# Designing a minibinder for a SAR202 chagasin domain protein

The target is the proteinase inhibitor I42 chagasin domain-containing protein from the SAR202 cluster.

Target sequence: MRYVLFLILLMAGCSFSQGERVIFNVTCDRFLEDKHLNWSVYLQPEDSLLITLCSNSTTGFQWSEFARINDERVLTQVEHTYTPPQMEIPGAPGKESWVLTPLKKGKSVVSWEYSRPWVGGEKSEWTLTATVVVE

Starting minibinder: MTITKSATDDDGWTYELEIDIDGDTRTAVPVATDANGDSNTITKTAPGDLVFDFRKFPNPNARPIMRALYREATQ

Predicted starting complex, target first:
């Protein structure tokens, strides 16, 4: 009984480990130049990953709400957000953001797809694929 | 107290480092931005001097530049 409480306190103490937030912000111009991005991303288990991508809803395109994570034991998505454009210019793009958090050391591929979501809409107009290594 | 340092390179990259010092706590925000405006940022807060892992910048030129900016800012 008493050593169970002591172990719980040690677990709570470990939750204060310092991690880094690794942030990528990708512009529309990057995707207009190269529609299909492939990255390698290095994280430690205590880090978080914030990916922010150009998203212009006025075109009918959107990123999938959930990134495709091929090994969900290694990495999980915890947030998705749309941020509208700050300028009031017709047709101005916004941004979509995802927060991913490591669960354990390992490797997972994560994919994002920018598509018109209705039947017959253009698919995979832009993609981002990230090989995430947690070590 | 907030300290800001910056640099550029010949490839059109800009490098910015902001350090906020509040008593014994430091928050560092290094930002590397390419010519398209794509950016990579790493944020860390800790007591005392920061041990900062610049290997997480994909641009290998960012590591020596950010390390130099950090040393300059914390002298």
């Amino acid at each position: 009984m008493r050593y169970v409480l002591f172990l719980i306190l040690l677990m709570a103490g470990c939750s204060f480990s310092q991690g880094e937030r690794v942030i990528f912000n990708v512009t529309c111009d990057r995707f207009l130049e190269d529609k299909h991005l492939n990255w390698s991303v290095y994280l430690q288990p205590e880090d978080s990953l914030l990916i922010t991508l150009c998203s212009n809803s006025t075109t009918g395109f959107q990123w999938s709400e959930f990134a495709r994570i091929n090994d969900e034991r290694v990495l999980t998505q915890v947030e998705h957000t749309y941020t509208p454009p700050q300028m009031e210019i017709p047709g101005a793009p916004g941004k979509e953001s995802w927060v991913l958090t490591p669960l354990k050391k390992g490797k997972s591929v994560v994919s994002w797809e920018y598509s018109r979501p209705w039947v017959g809409g253009e698919k995979s107009e832009w993609t981002l694929t990230a090989t995430v290594v947690v070590e | 107290m907030t300290i800001t340092k910056s640099a550029t390179d010949d490839d059109g990259w800009t490098y910015e480092l902001e350090i906020d010092i509040d008593g014994d706590t430091r928050t560092a925000v290094p930002v590397a931005t390419d010519a398209n405006g794509d950016s990579n940022t790493i944020t860390k807060t800790a007591p005392g001097d920061l041990v900062f892992d610049f290997r997480k910048f994909p641009n290998p030129n960012a590591r020596p530049i950010m390390r130099a900016l950090y040393r300059e800012a914390t002298q």

All structures and binding effects described here are computed predictions, not measurements.

## Histidine in place of Asn36

What does histidine do at this binder loop position? It is expected to enhance affinity. Asn36 only hydrogen bonds to the target's Glu33. Histidine keeps that bond, adds bonds to the target's Thr27 and Arg30, and rests against Asp29 and Arg30. Its larger, polar ring seems well suited to this charged patch. This becomes the working design.

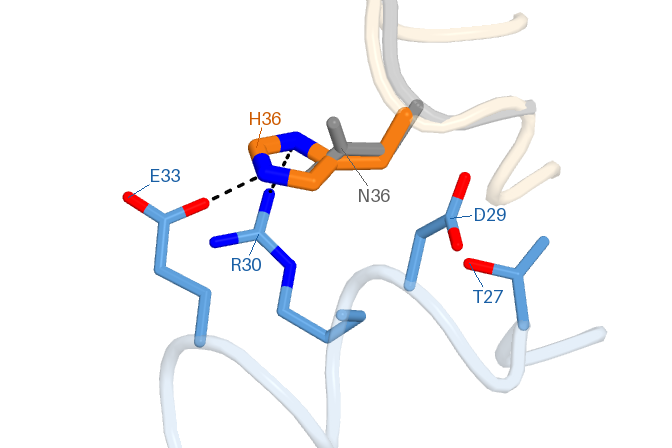
Histidine in place of Asn36 near target Thr27, Asp29, Arg30 and Glu33, with the old side chain gray, the new one orange and target residues blue. Dashes in these pictures mark polar contacts in a single prediction; the text counts only contacts that most of the models share.

## Serine in place of His36, valine in place of Lys56

How do two smaller loop residues fare? Predicted binding is much weaker, with no reliable bound structure. In the working design, Lys56 forms salt bridges with the target's Glu20 and Asp47, hydrogen bonds to Gln44 and lies against Val22 and Tyr42. Valine has neither its charge nor its reach, though removing His36 may also contribute.

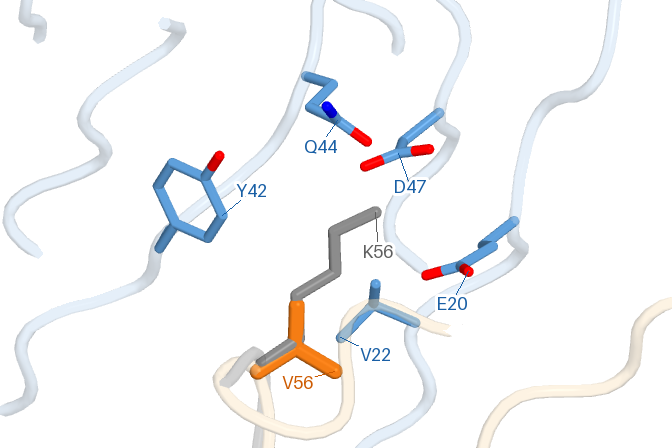
Valine in place of Lys56, overlaid on the earlier pose near target Glu20, Gln44 and Asp47.

## Asparagine in place of Asp38

What happens when this residue on the binder's fourth strand turns neutral? The substitution is expected to reduce affinity sharply. Asparagine keeps the hydrogen bonds to the target's Thr27 but loses the salt bridge to its Arg30. The binder's Asp34 and His36 lose their bonds to that arginine too, suggesting that Asp38 helps organize the local network.

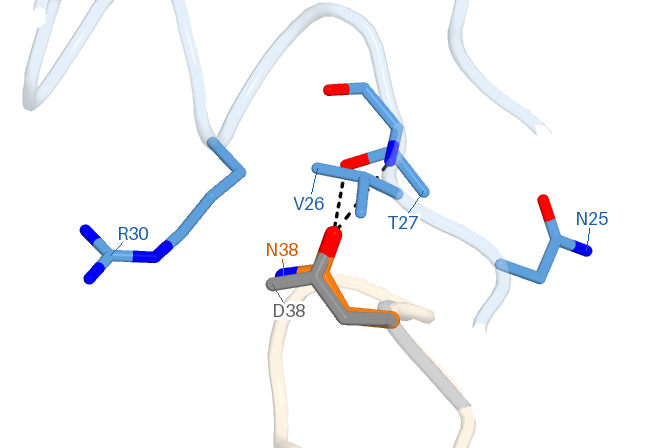
Asparagine in place of Asp38, beside target Thr27 and Arg30.

## Tyrosine in place of Phe52, arginine in place of Lys56

What comes of two conservative loop substitutions? Predicted binding is far weaker, and no dependable pose emerges. Phe52 only grazes the target's Glu20, whereas Lys56 is closely engaged. Arginine's broader tip may fit poorly despite keeping the charge, but the tyrosine could also be responsible.

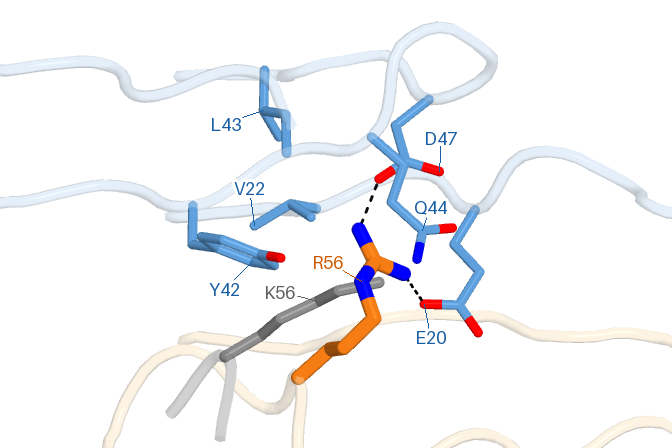
Arginine in place of Lys56, with target Glu20, Tyr42 and Asp47.

## Alanine in place of His36, glutamate in place of Lys56

How does trimming one loop residue and reversing another's charge play out? The pair is expected to reduce affinity greatly, and the binder's placement becomes uncertain. Alanine lacks histidine's hydrogen-bonding ring, while glutamate would probably be repelled by the target's Glu20 and Asp47.

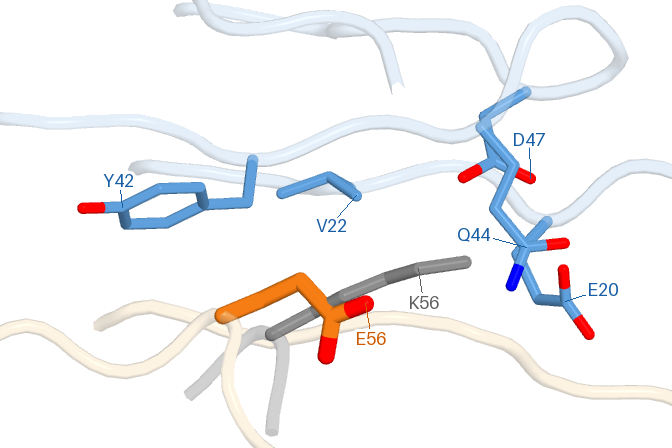
Glutamate in place of Lys56, near target Glu20 and Asp47.

## Valine in place of Arg55, histidine in place of Lys56

What follows from changing these basic loop neighbors together? Predicted binding is much weaker, again without a trustworthy pose. Valine cannot reproduce Arg55's hydrogen bond to the target's Tyr42. Histidine, shorter than lysine and mostly uncharged, is unlikely to sustain its salt bridges. Either loss could matter.

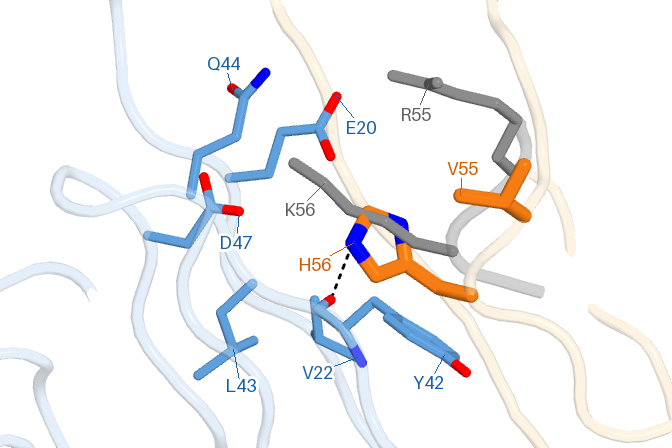
Valine in place of Arg55 and histidine in place of Lys56, near target Glu20, Tyr42 and Asp47.

## Leucine in place of Pro58

What does leucine do further along this binder loop? It is expected to enhance affinity substantially. Proline touches only the target's Phe24, while leucine also reaches Trp39, probably burying more of this aromatic surface. Elsewhere, the binder's Asn40 gains a hydrogen bond to the backbone of target Ile23, and the binder's Asp53 gains one to target Tyr42. Leu58 joins His36 in the working design.

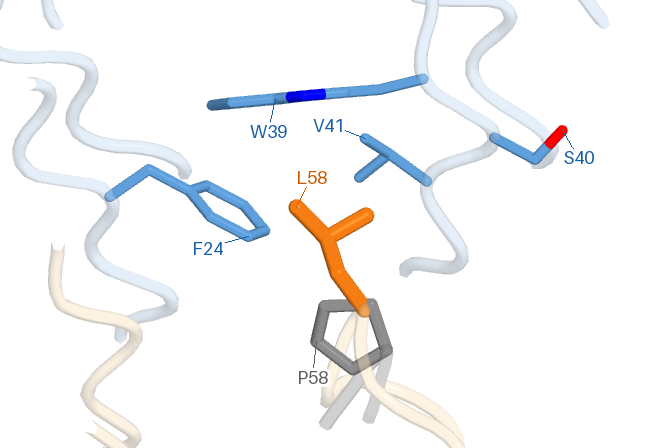
Leucine in place of Pro58, beside target Phe24 and Trp39.

## Glutamine in place of Asn40

How does a longer amide behave on the fourth strand? Predicted binding is essentially unchanged. Glutamine still lies against the target's Phe24 but gives up the bond to the Ile23 backbone, and the binder's Asp53 loses contact with target Tyr42. These contacts appear dispensable here. The working design keeps Asn40.

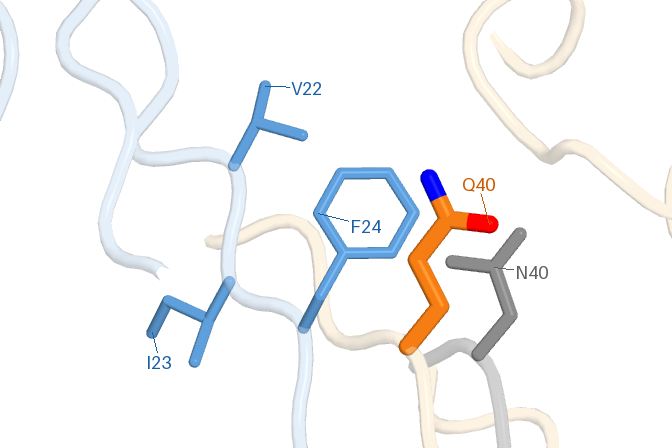
Glutamine in place of Asn40, near target Ile23 and Phe24.

## Arginine in place of Ser39, glutamate in place of Asp53

What do longer side chains do at these strand and loop positions? Together they are expected to reduce affinity. Arginine keeps the backbone pairing with the target's Asn25 and adds nothing. Asp53 bonds to the target's Glu20 and Tyr42, whereas glutamate merely brushes Glu20. The contacts point toward position 53, though neither substitution is tested alone.

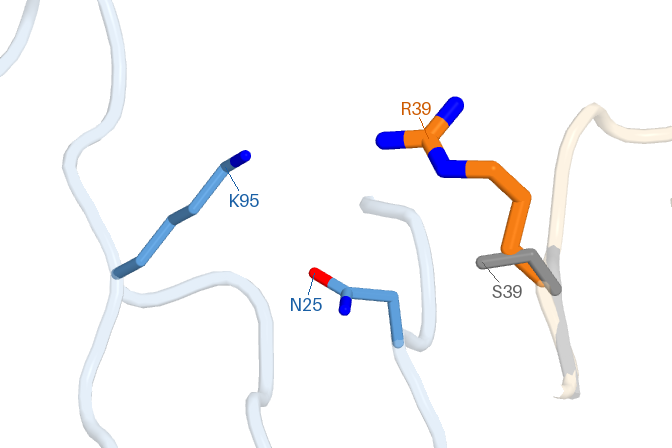
Arginine in place of Ser39, with target Asn25 and Lys95.

## Methionine in place of Lys56

How does an uncharged loop residue of similar length compare? Predicted binding is far weaker. Of lysine's partners on the target, methionine retains only Val22, and the binder's Asp53 loses Glu20 and Tyr42 as well. A new salt bridge from binder Arg55 to target Glu135 does not compensate. This lone substitution suggests that lysine's charged tip anchors the loop.

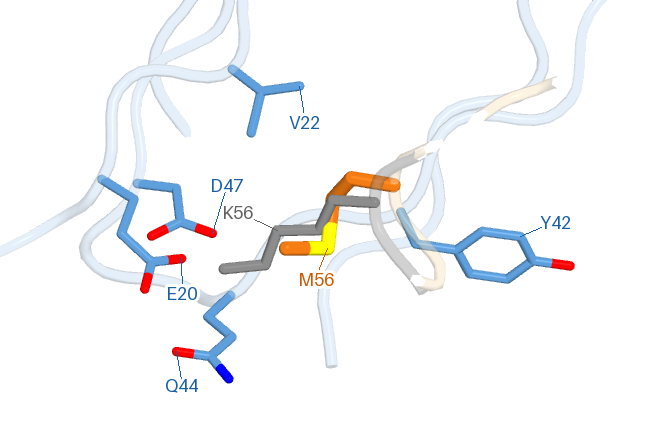
Methionine in place of Lys56, near target Glu20, Val22 and Asp47.

## Aspartate in place of Leu58

What does a short acid do in this loop? It is expected to reduce affinity markedly. Aspartate touches the target's Phe24 but no longer Trp39, and the binder's Asp53 loses its hydrogen bonds to the target. A carboxylate likely sheds water here and gains little in return from the aromatic rings.

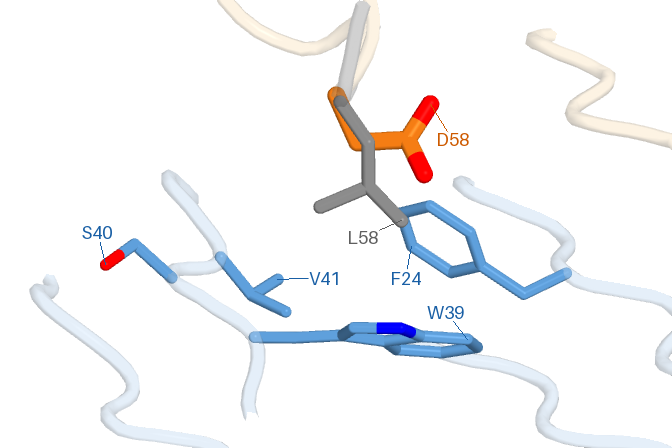
Aspartate in place of Leu58, beside target Phe24 and Trp39.

## Leucine in place of Lys56

How does a branched hydrophobic residue fare at this loop site? Predicted binding is much weaker. Leucine abandons lysine's contacts and only skims the target's Phe24. The binder's Thr43 also loses its backbone pairing with target Arg21. As with methionine, a nonpolar side chain seems unable to hold this acidic site.

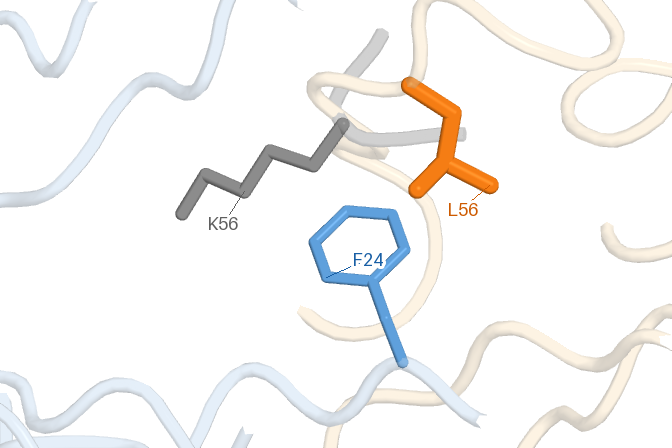
Leucine in place of Lys56 near target Phe24, with the earlier binder overlaid on the new pose.

## Glutamate in place of Leu58

What about a longer acid at this loop position? It is expected to reduce affinity greatly. Like aspartate, it keeps the target's Phe24 and loses Trp39, this time with no other contacts lost. That strengthens the inference that this spot favors hydrophobic bulk.

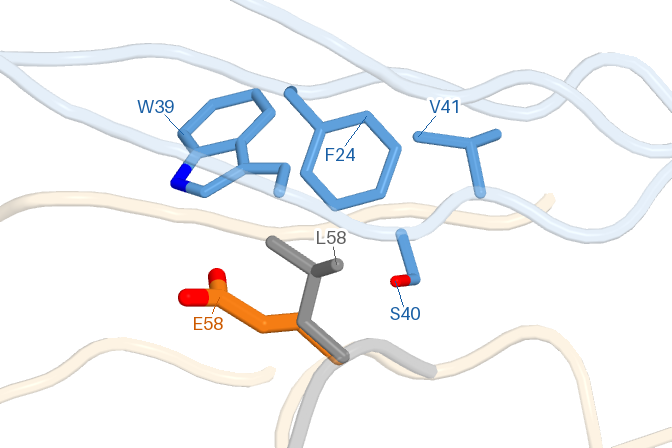
Glutamate in place of Leu58, beside target Phe24 and Trp39.

## Histidine in place of Ile42, tryptophan in place of Thr43

What do two rings do on the fourth strand? Predicted binding is weaker. Histidine keeps isoleucine's contact with the target's Glu20, adds a hydrogen bond to it and reaches Val22. Tryptophan, however, loses Thr43's backbone pairing with target Arg21. Loosening the strand pairing may outweigh the gains.

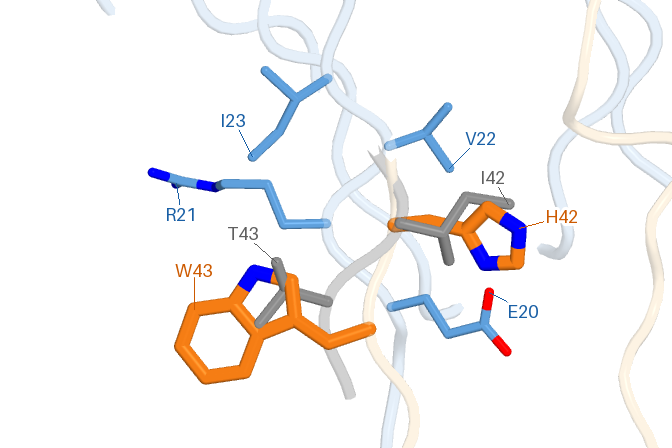
Histidine in place of Ile42 and tryptophan in place of Thr43, near target Glu20, Arg21 and Val22.

## Threonine in place of Val31, phenylalanine in place of Asp38

How do these substitutions on the third and fourth strands turn out? The pair is expected to enhance affinity. Phenylalanine leaves aspartate's target partners, Val26, Thr27 and Arg30, and settles against Phe24 and Trp39, the patch that the binder's Leu58 also covers. Binder Gly37 now hydrogen bonds to target Thr27, while His36 loses its bond to target Arg30.

Unlike asparagine, phenylalanine offers hydrophobic packing in exchange for the salt bridge, which may explain the difference. Neither residue at position 31 contacts the target steadily, but an indirect contribution remains possible. Both substitutions enter the working design.

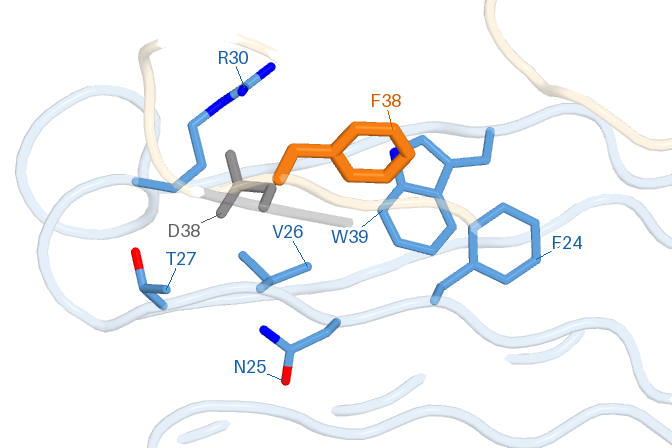
Phenylalanine in place of Asp38, among target Phe24, Thr27, Arg30 and Trp39.

## Lysine in place of Asn40

What does a positive charge do at this strand position? Predicted binding is far weaker. Lysine still touches the target's Phe24 but loses the Ile23 backbone bond. Glutamine loses that bond at no apparent cost, so a likelier cause is charge beside the aromatic patch, where the binder's Leu58 now slips off target Trp39.

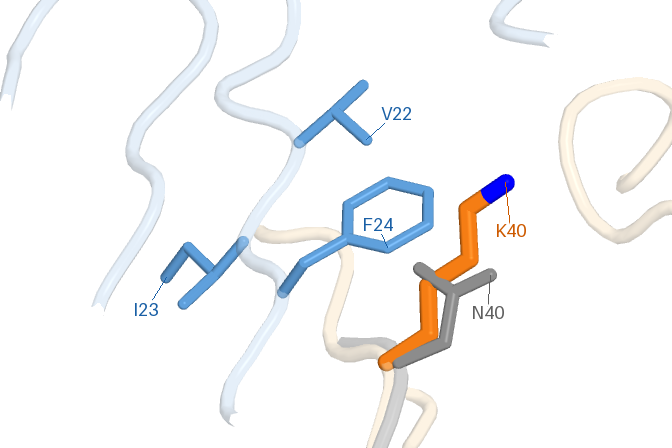
Lysine in place of Asn40, near target Ile23 and Phe24.

## Tyrosine in place of Phe38, phenylalanine in place of Ile42

How does the fourth strand respond to these aromatic substitutions? They are expected to reduce affinity sharply. Tyrosine keeps the target's Phe24 and Trp39, and Phe42 adds target Val22 to its Glu20 contact, so the direct contacts do not explain the drop. Binder Thr43 does lose its pairing with target Arg21, perhaps because of the neighboring bulk.

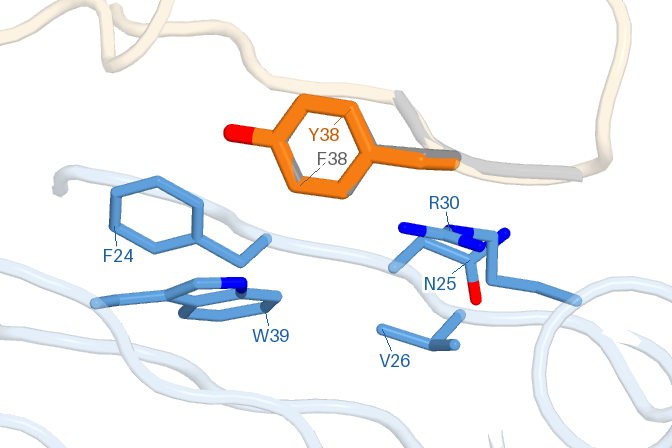
Tyrosine in place of Phe38, beside target Phe24 and Trp39.

## Glutamate in place of Phe38, asparagine in place of Lys56

What comes of these polar substitutions in strand and loop? Predicted binding is much weaker. Glutamate forms a salt bridge with the target's Arg30 but leaves the aromatic patch, and binder Gly37 lets go of target Thr27. Asparagine bonds to the backbone of target Tyr42 but forfeits lysine's salt bridges. Both substitutions may contribute.

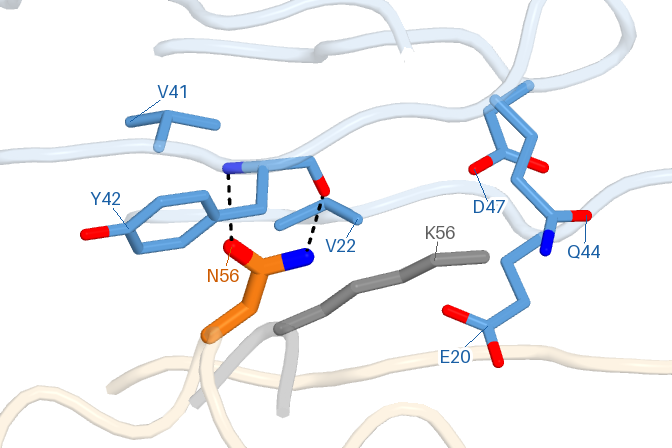
Asparagine in place of Lys56, near target Glu20, Tyr42 and Asp47.

## Aspartate in place of Ile42, phenylalanine in place of Leu58

What do an acid on the strand and a ring in the loop do together? They are expected to reduce affinity greatly. Phenylalanine keeps leucine's contacts with the target's Phe24 and Trp39, but aspartate puts a like charge beside target Glu20, and binder Arg55 loses target Tyr42. Repulsion is a plausible cause, leaving phenylalanine's own effect unresolved.

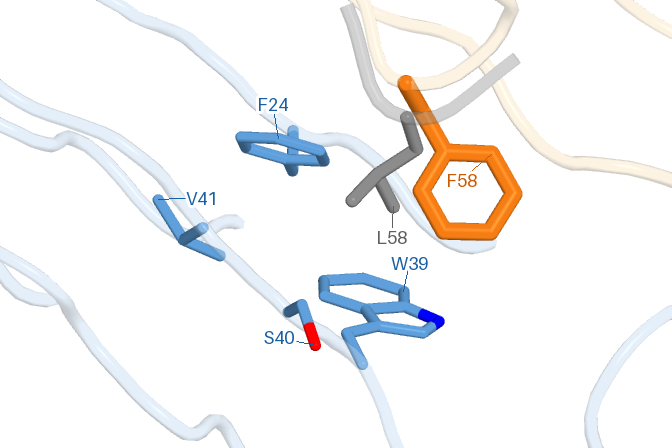
Phenylalanine in place of Leu58, beside target Phe24 and Trp39.

## The final design

The best design carries threonine in place of Val31, histidine in place of Asn36, phenylalanine in place of Asp38 and leucine in place of Pro58. Its predicted binding is much stronger than the starting design's, and its interface is modelled with confidence.

Final sequence: MTITKSATDDDGWTYELEIDIDGDTRTAVPTATDAHGFSNTITKTAPGDLVFDFRKFLNPNARPIMRALYREATQ

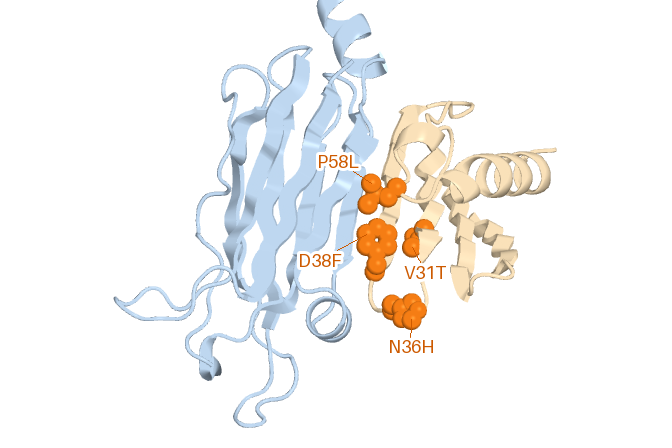
The final complex, with the target pale blue, the binder pale orange and side chains that differ from the start as orange spheres.

## What this target wants from a binder

The predictions favor a binder strand whose Ser39, Thr41 and Thr43 pair backbone to backbone with the target's Asn25, Ile23 and Arg21, extended by binder Gly37 bonding to target Thr27.

Beside that strand, they favor lysine at binder position 56, reaching the target's Glu20 and Asp47, with binder Asp53 and Arg55 against target Tyr42. Every design lacking that lysine has much weaker predicted binding. The target's Phe24 and Trp39 favor hydrophobic cover, supplied by binder Leu58 and Phe38. Histidine at binder position 36 suits the polar patch around target Glu33, while binder Asp34 pairs with target Arg30.

The predictions disfavor acids at binder position 58 and lysine at position 40, where a neutral amide serves. Less certainly, because these substitutions come in pairs, they argue against an acid at position 42 and bulky rings at positions 42 and 43.